User: What surface does this minibinder cover on its target, a DUF3892 domain-containing protein from Actinomycetes?

Target: MAEVTIVRVHLEGGTGHEHITEYEWADSSQTKRTGKPDMVNWVSEGGRAWVGQGASRVAALVVRPAHGQPYLRTHADGNWGNNLLSLPRY

Starting binder: SNRVKLRIRIKGSKGDVEIFKKVIRERMAKVMGVLAPPPSIGENEMIYEFKDPEKARKNAEAIKKEAEKVKKEYGLKGLTVEVTVEQ

Computed backbone of the complex, before any changes:
Amino acid sequence: MAEVTIVRVHLEGGTGHEHITEYEWADSSQTKRTGKPDMVNWVSEGGRAWVGQGASRVAALVVRPAHGQPYLRTHADGNWGNNLLSLPRY
Amino acid sequence: SNRVKLRIRIKGSKGDVEIFKKVIRERMAKVMGVLAPPPSIGENEMIYEFKDPEKARKNAEAIKKEAEKVKKEYGLKGLTVEVTVEQ
């Protein structure tokens, strides 16, 4: 089962979730950076991306807007959250 | 600390490496039930994590065999692939 924790984000052209263009993620072996299209595809294929640690972690899921490219946003208990925007930026 | 790493190092032309990475990721996901971590920008390696060293070694052998099939099928003559299991 492939899981990563997103630890930092890179934004271009704005301050919303749709403006995150890269995600820096970690697992127990590595820390790497992945562009938005590849990260979205990876989550769509069953990859699990988390924000936070342990029992308090929240999943990042794909949002497919009517206009514009798909992006990630955290989601828990039926609600979309802003945890990705609260991460350190690079 | 209790995780086992399966590392795939790929050496070859930029084009051959990119073809191999794309194809092997699809095959590992479909045939072996192993989903790779997200593709990383500009890197010539893939790292999978396992809890069980025997599963890591079994998958390493399967990847070695599949890599040879991919190289042959796509004509990736100058490509070398090294698969290691690290604890």

Model: It covers a patch where the target's strands meet a helix. Binder Pro38, in a loop, nestles among target Val4, Trp25, Thr34, Met39 and Trp42. Around this largely hydrophobic pocket lies a polar rim, including target Asp27, Lys32, Asp38 and Glu45. All structures and outcomes here are computed, and none comes from an experiment.

User: If we change binder Met32 to Leu and Pro37 to Ser, should we expect improvement?

Model: Yes, a large improvement is expected, and this mutant becomes the baseline. Loop residue Ser37 keeps proline's contact with target Trp25 and adds a backbone hydrogen bond to target Trp42, while binder Ala36 loses its own. Position 32, in the first helix, has no lasting contact either way. The binder shifts, and its Arg3 and Arg25 form salt bridges with target Asp27 and Asp38. A more flexible loop may allow this, but neither change is tested alone.

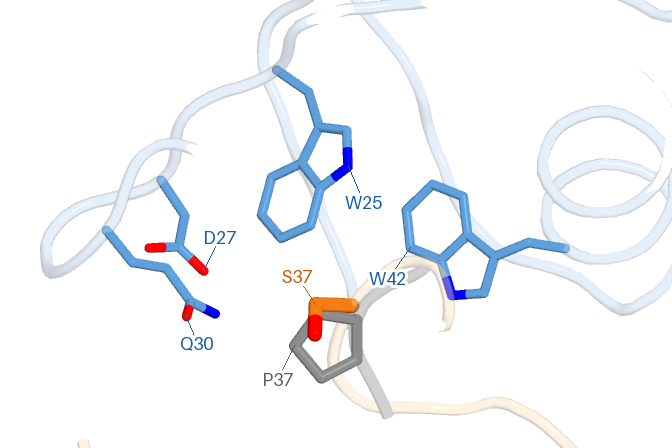
Pro37 to Ser, with the old side chain gray, the new one orange, and target Trp25, Asp27, Gln30 and Trp42 blue. Only one of the repeated predictions is pictured each time, with dashes for its possible hydrogen bonds; only those that persist from model to model count as bonds in the text.

User: Should Lys30 to Tyr with Pro38 to Phe be considered a gain-of-binding mutant?

Model: No, predicted binding falls sharply. In the baseline, Lys30 in the first helix rests against target Glu45 and Pro38 fills the pocket, but the mutant cannot be placed reliably. Phenylalanine may be too bulky, though either change could be responsible.

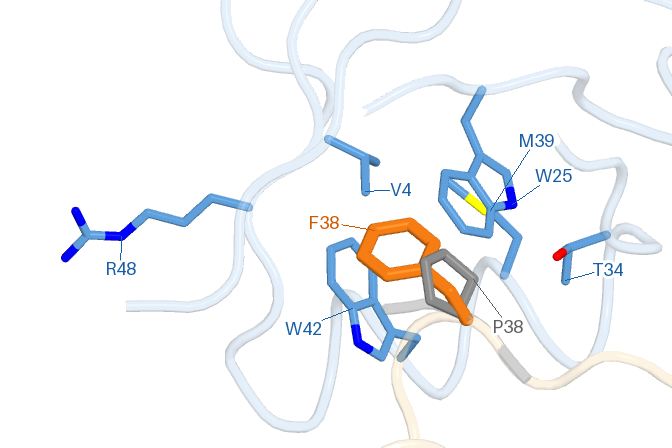
Pro38 to Phe, overlaid on the baseline pose, with target Val4, Trp25, Thr34, Met39 and Trp42.

User: With Ser1 to Tyr and Leu35 to Ile, does the binder hold on any differently?

Model: Yes, its modelled hold is much weaker. The first residue merely grazes the target, at Ser29 before and Ser28 after. In the loop, Ile35 keeps leucine's packing and backbone hydrogen bond with target Trp42, so the contacts don't explain the drop.

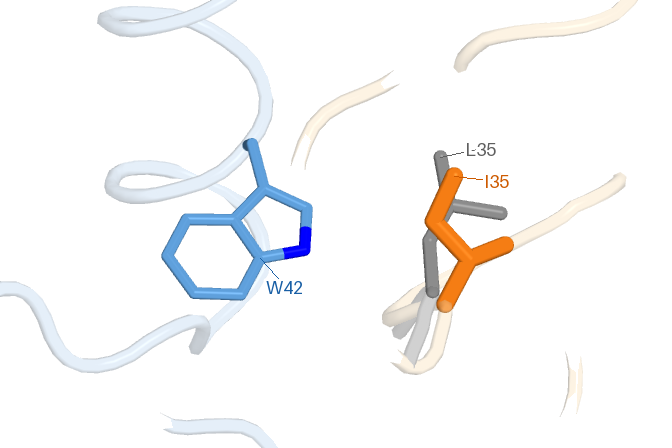
Leu35 to Ile beside target Trp42.

User: Should we expect Arg3 to Tyr to improve the binder?

Model: No, expect a decline. Near the binder's N-terminus, arginine pairs with target Asp27, whereas tyrosine only brushes Asp27 and Gln30. Losing the positive charge beside that acid is the likely cost.

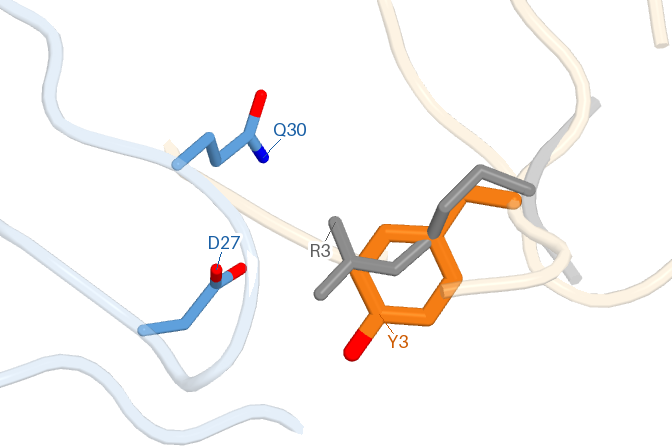
Arg3 to Tyr with target Asp27 and Gln30.

User: Does Pro38 to Glu count as a gain of binding?

Model: No, a heavy loss is predicted. Proline's snug fit gives way to an uncertain placement of the whole binder. Burying a carboxylate among the target's tryptophans, valine and methionine is probably costly.

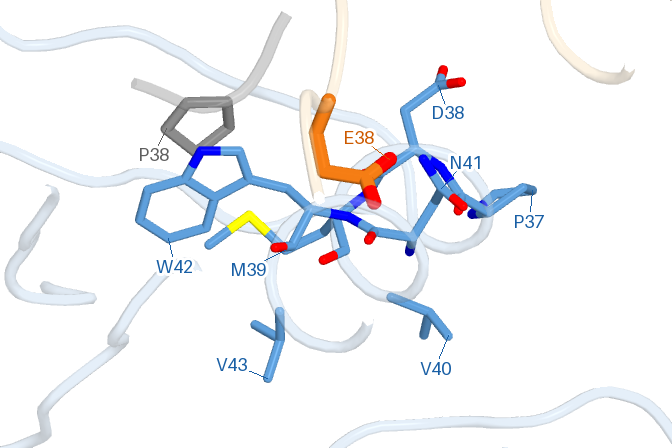
Pro38 to Glu, overlaid on the baseline pose, with target Asp38, Met39, Asn41 and Trp42.

User: If we change Arg25 to Lys and Leu35 to Lys, is the hold any different?

Model: Yes, it is predicted to be far weaker. Arg25, in the first helix, normally bridges to target Asp38, and Leu35 lies against target Trp42. No dependable arrangement emerges for the mutant. Lysine may pair less well at one site or be too polar at the other.

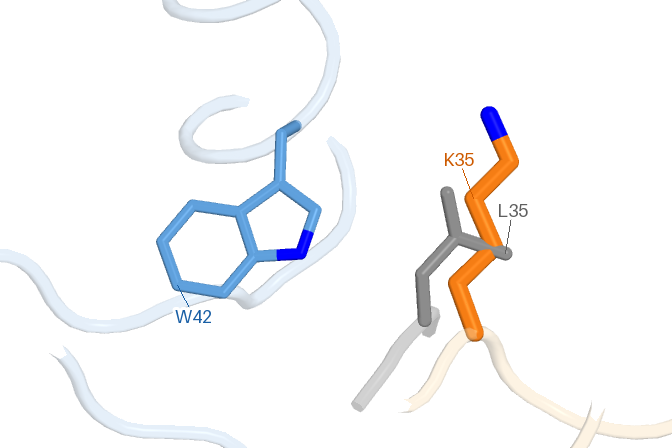
Leu35 to Lys beside target Trp42.

User: Would Lys30 to Glu with Ala36 to Ser be expected to help?

Model: No, expect a steep decline. Position 30 loses its contact with target Glu45, plausibly through repulsion between acids. In the loop, Ser36 skims target Ala2 and Trp42 as alanine does, and also Glu3. This pair alone cannot show which change matters more.

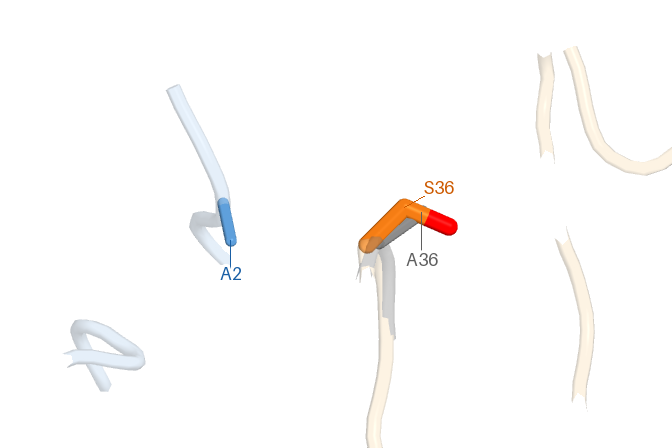
Ala36 to Ser near target Ala2.

User: Is Pro38 to Gly a gain-of-binding mutant?

Model: No, computed binding drops greatly, and the binder has no trustworthy position. Glycine removes the ring that fills the pocket and loosens the backbone. Together with the larger and charged replacements, this suggests that the site favors proline's compact, rigid, nonpolar shape.

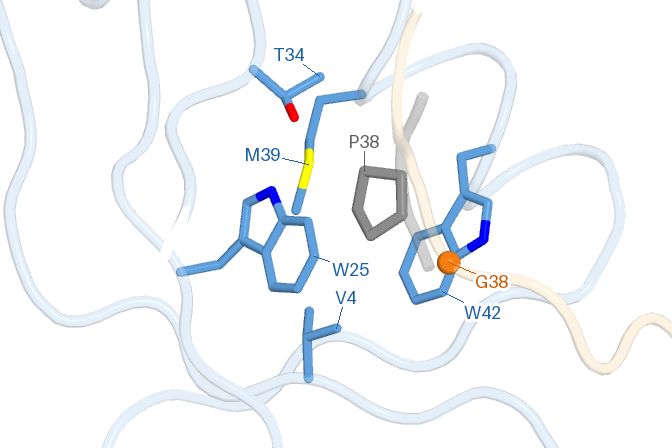
Pro38 to Gly among target Val4, Trp25, Thr34, Met39 and Trp42.

User: Does changing Leu35 to Arg alter the binder's grip?

Model: Yes, it is predicted to lose hold. The backbone hydrogen bond to target Trp42 survives, but packing against that residue does not. The binder shifts, gaining contacts with target Glu22, Lys32 and Arg33 while losing its bonds to Asp27 and Gln30. Leucine seems the better partner for the aromatic ring.

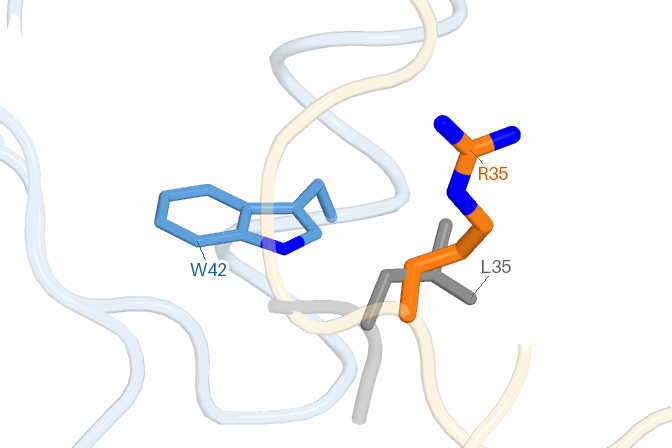
Leu35 to Arg beside target Trp42.

User: If we introduce Lys30 to Glu alone, should the binder improve?

Model: No, a decline is expected. Glutamate hardly reaches target Glu45, where lysine packs, again suggesting repulsion. A new contact between binder Pro39 and target Trp42 evidently does not compensate. The loss is milder than with Ala36 to Ser included, so that change probably adds harm.

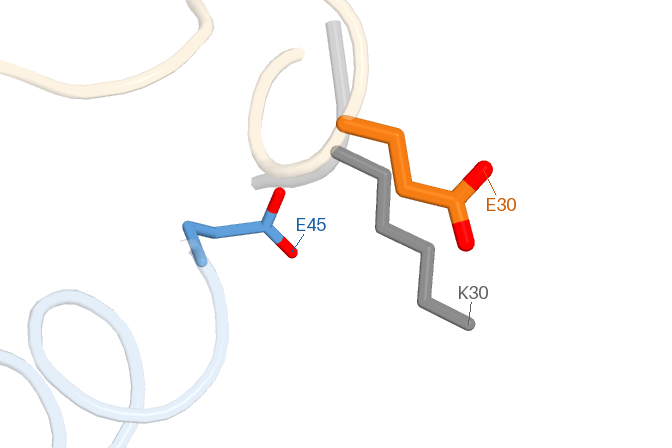
Lys30 to Glu near target Glu45.

User: Should Ser40 to Thr be considered a gain of binding?

Model: Yes, it gains predicted binding and becomes the baseline. At this loop position, the previous baseline's serine makes no consistent contact, while threonine leans on target Lys32. Its extra methyl group probably meets the lysine's hydrocarbon stem. Binder Lys5 also no longer sits near that lysine, which may ease repulsion.

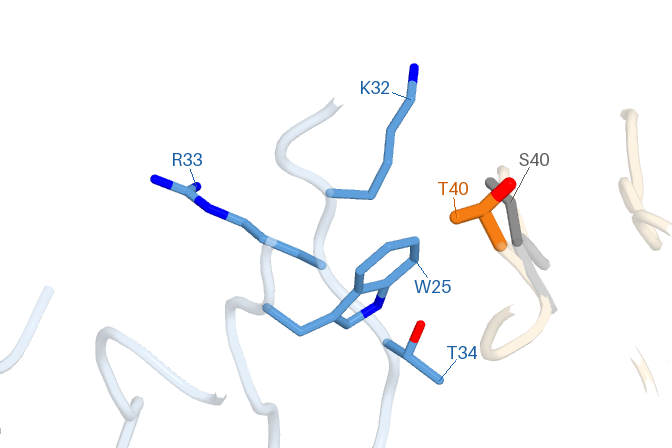
Ser40 to Thr with target Trp25, Lys32, Arg33 and Thr34.

User: With Pro39 to Glu and Lys51 to Arg, does it hold on differently?

Model: Yes, its expected hold is far poorer, and its placement is unresolved. In the baseline, Pro39 makes a backbone hydrogen bond to target Thr34 and packs against Asp38, while binder Lys51, in another loop, only grazes target Met1. An acid beside Asp38 is a plausible problem, but that change is not isolated.

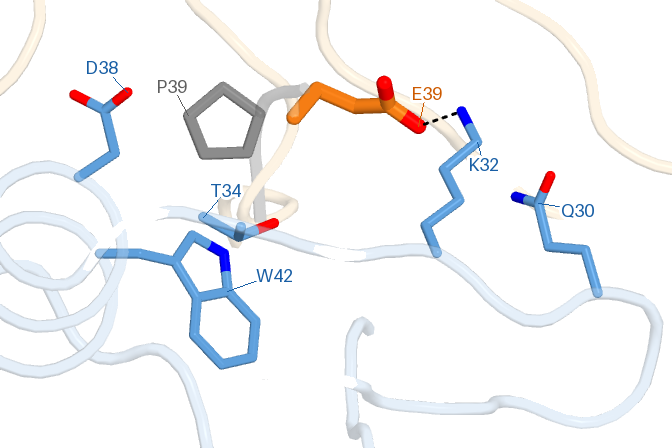
Pro39 to Glu with target Thr34, Asp38 and Trp42.

User: Should we expect improvement from Glu66 to Asp?

Model: No, expect a large decline. Neither residue, in the second helix, steadily touches the target. Elsewhere, binder Leu32 gains packing against target Asn41 and Glu45, while binder Ala29 and Leu35 lose backbone hydrogen bonds to target Asn41 and Trp42. Any effect appears indirect, and its cause is unclear.

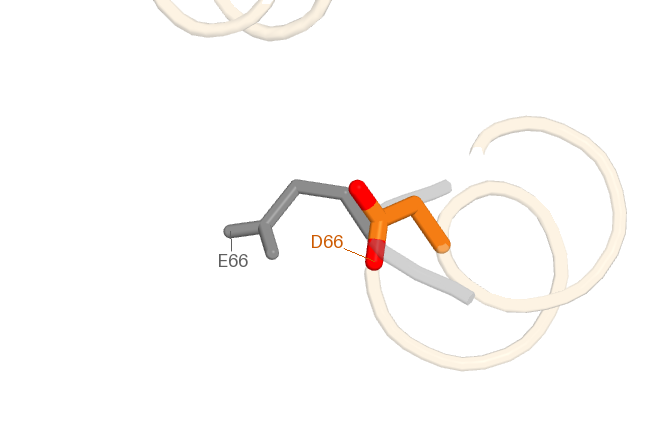
Glu66 to Asp, with no target residue near enough to draw.

User: Do Arg25 to Pro and Pro38 to Lys make a gain-of-binding mutant?

Model: No, it suffers a large predicted loss, with no credible bound arrangement. It gives up both the arginine that pairs with target Asp38 and the proline in the pocket. Proline can disrupt a helix and lysine resists burial, so both could contribute.

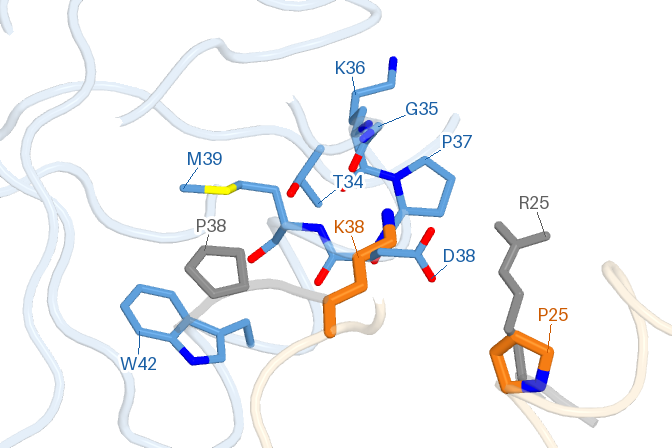
Arg25 to Pro and Pro38 to Lys, overlaid on the baseline pose, with target Thr34, Asp38, Met39 and Trp42.

User: If we change Ser37 to Asn and Glu49 to Ser, does the hold differ?

Model: Yes, the modelled hold weakens greatly. In the baseline, Ser37 engages target Trp25 and Trp42, and binder Glu49, on the second strand, hydrogen bonds to target Gln30. The mutant's position is too uncertain to read contacts. Asparagine might crowd the loop, or serine might fall short of Gln30.

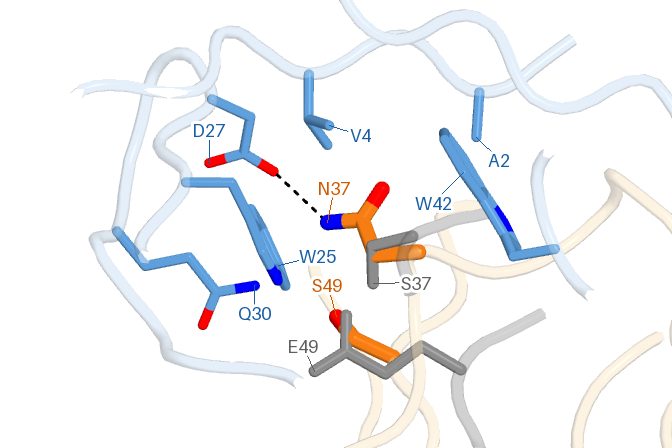
Ser37 to Asn and Glu49 to Ser with target Trp25, Gln30 and Trp42.

User: If we introduce Gly33 to Ser with Glu66 to Asp, should we expect improvement?

Model: Yes, improvement is expected, and both changes enter the baseline. Ser33, in the first helix, packs against target Glu45, where glycine makes no stable contact, and Asp66 stays off the interface. The Leu32 gains and hydrogen bond losses seen with Asp66 alone recur. Since that mutant fares far worse, serine appears to make the difference, perhaps through its new contact.

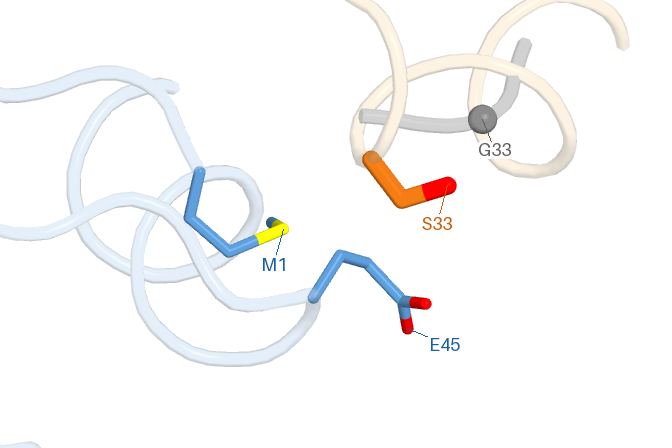
Gly33 to Ser with target Met1 and Glu45.

User: Should Ala29 to Met count as a gain of binding?

Model: No, predicted binding is about the same, so the baseline keeps alanine. From the first helix, alanine just brushes target Glu45, while methionine lies against Asn41 and Glu45. A flexible, greasy side chain may earn little on this polar surface.

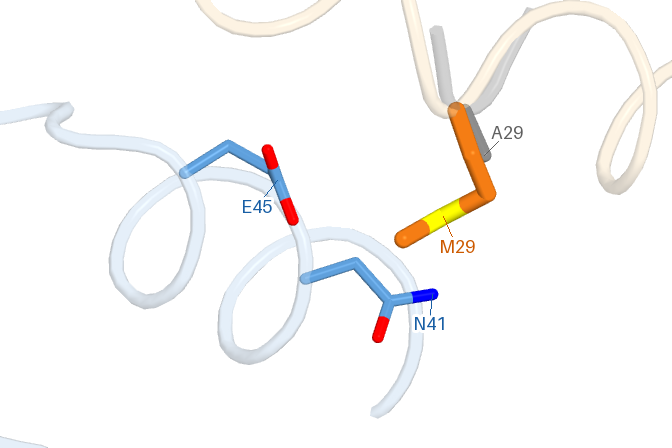
Ala29 to Met with target Asn41 and Glu45.

User: With Leu32 to Val, does the binder hold on any differently?

Model: Yes, it is predicted to hold far less well. Valine keeps leucine's contacts with target Asn41 and Glu45 and adds Trp42. Binder Arg25 and Ile41 stop packing against target Asp38, though binder Pro39 starts. Valine's branching near the backbone suits helices poorly, which may outweigh the added contacts.

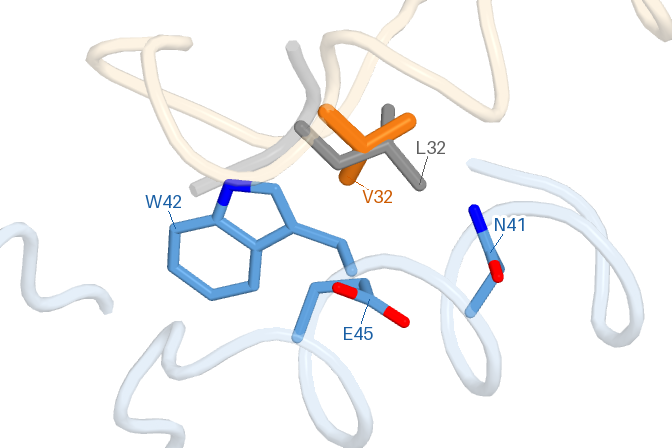
Leu32 to Val with target Asn41, Trp42 and Glu45.

User: Which design is best overall, and what does this target want?

Model: The best carries Met32 to Leu, Gly33 to Ser, Pro37 to Ser, Ser40 to Thr and Glu66 to Asp. It is predicted to bind far better than the start, with a confidently modelled interface.

Final binder: SNRVKLRIRIKGSKGDVEIFKKVIRERMAKVLSVLASPPTIGENEMIYEFKDPEKARKNAEAIKKDAEKVKKEYGLKGLTVEVTVEQ

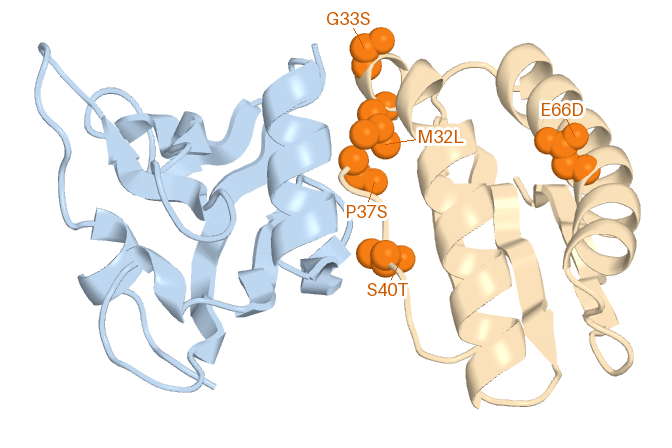
The final complex, with the target pale blue, the binder pale orange, and side chains that differ from the start as orange spheres.

The predictions favor a binder loop that seats Pro38 in the pocket formed by target Val4, Trp25, Thr34, Met39 and Trp42. Around it, they favor Leu35 against target Trp42, a small Ser37 by both tryptophans, Pro39 bonding through its backbone to target Thr34, and Thr40 against target Lys32.

On the rim, they favor Arg3 and Arg25 opposite target Asp27 and Asp38, with Leu32 and Ser33 against the target helix at Glu45. The best design also keeps Ile41 against target Asp38 and Glu49 bonded to target Gln30. Support for binder positions 25, 37, 39 and 49 comes only from paired changes, and position 41 is untested.

The predictions argue against replacing Pro38, removing the charge at position 3, putting an acid at position 30, or changing Leu35 to a charged residue. Even Leu35 to Ile, in a pair, and Leu32 to Val fare poorly, so shape appears to matter alongside hydrophobicity, and extra contact alone does not ensure better predicted binding.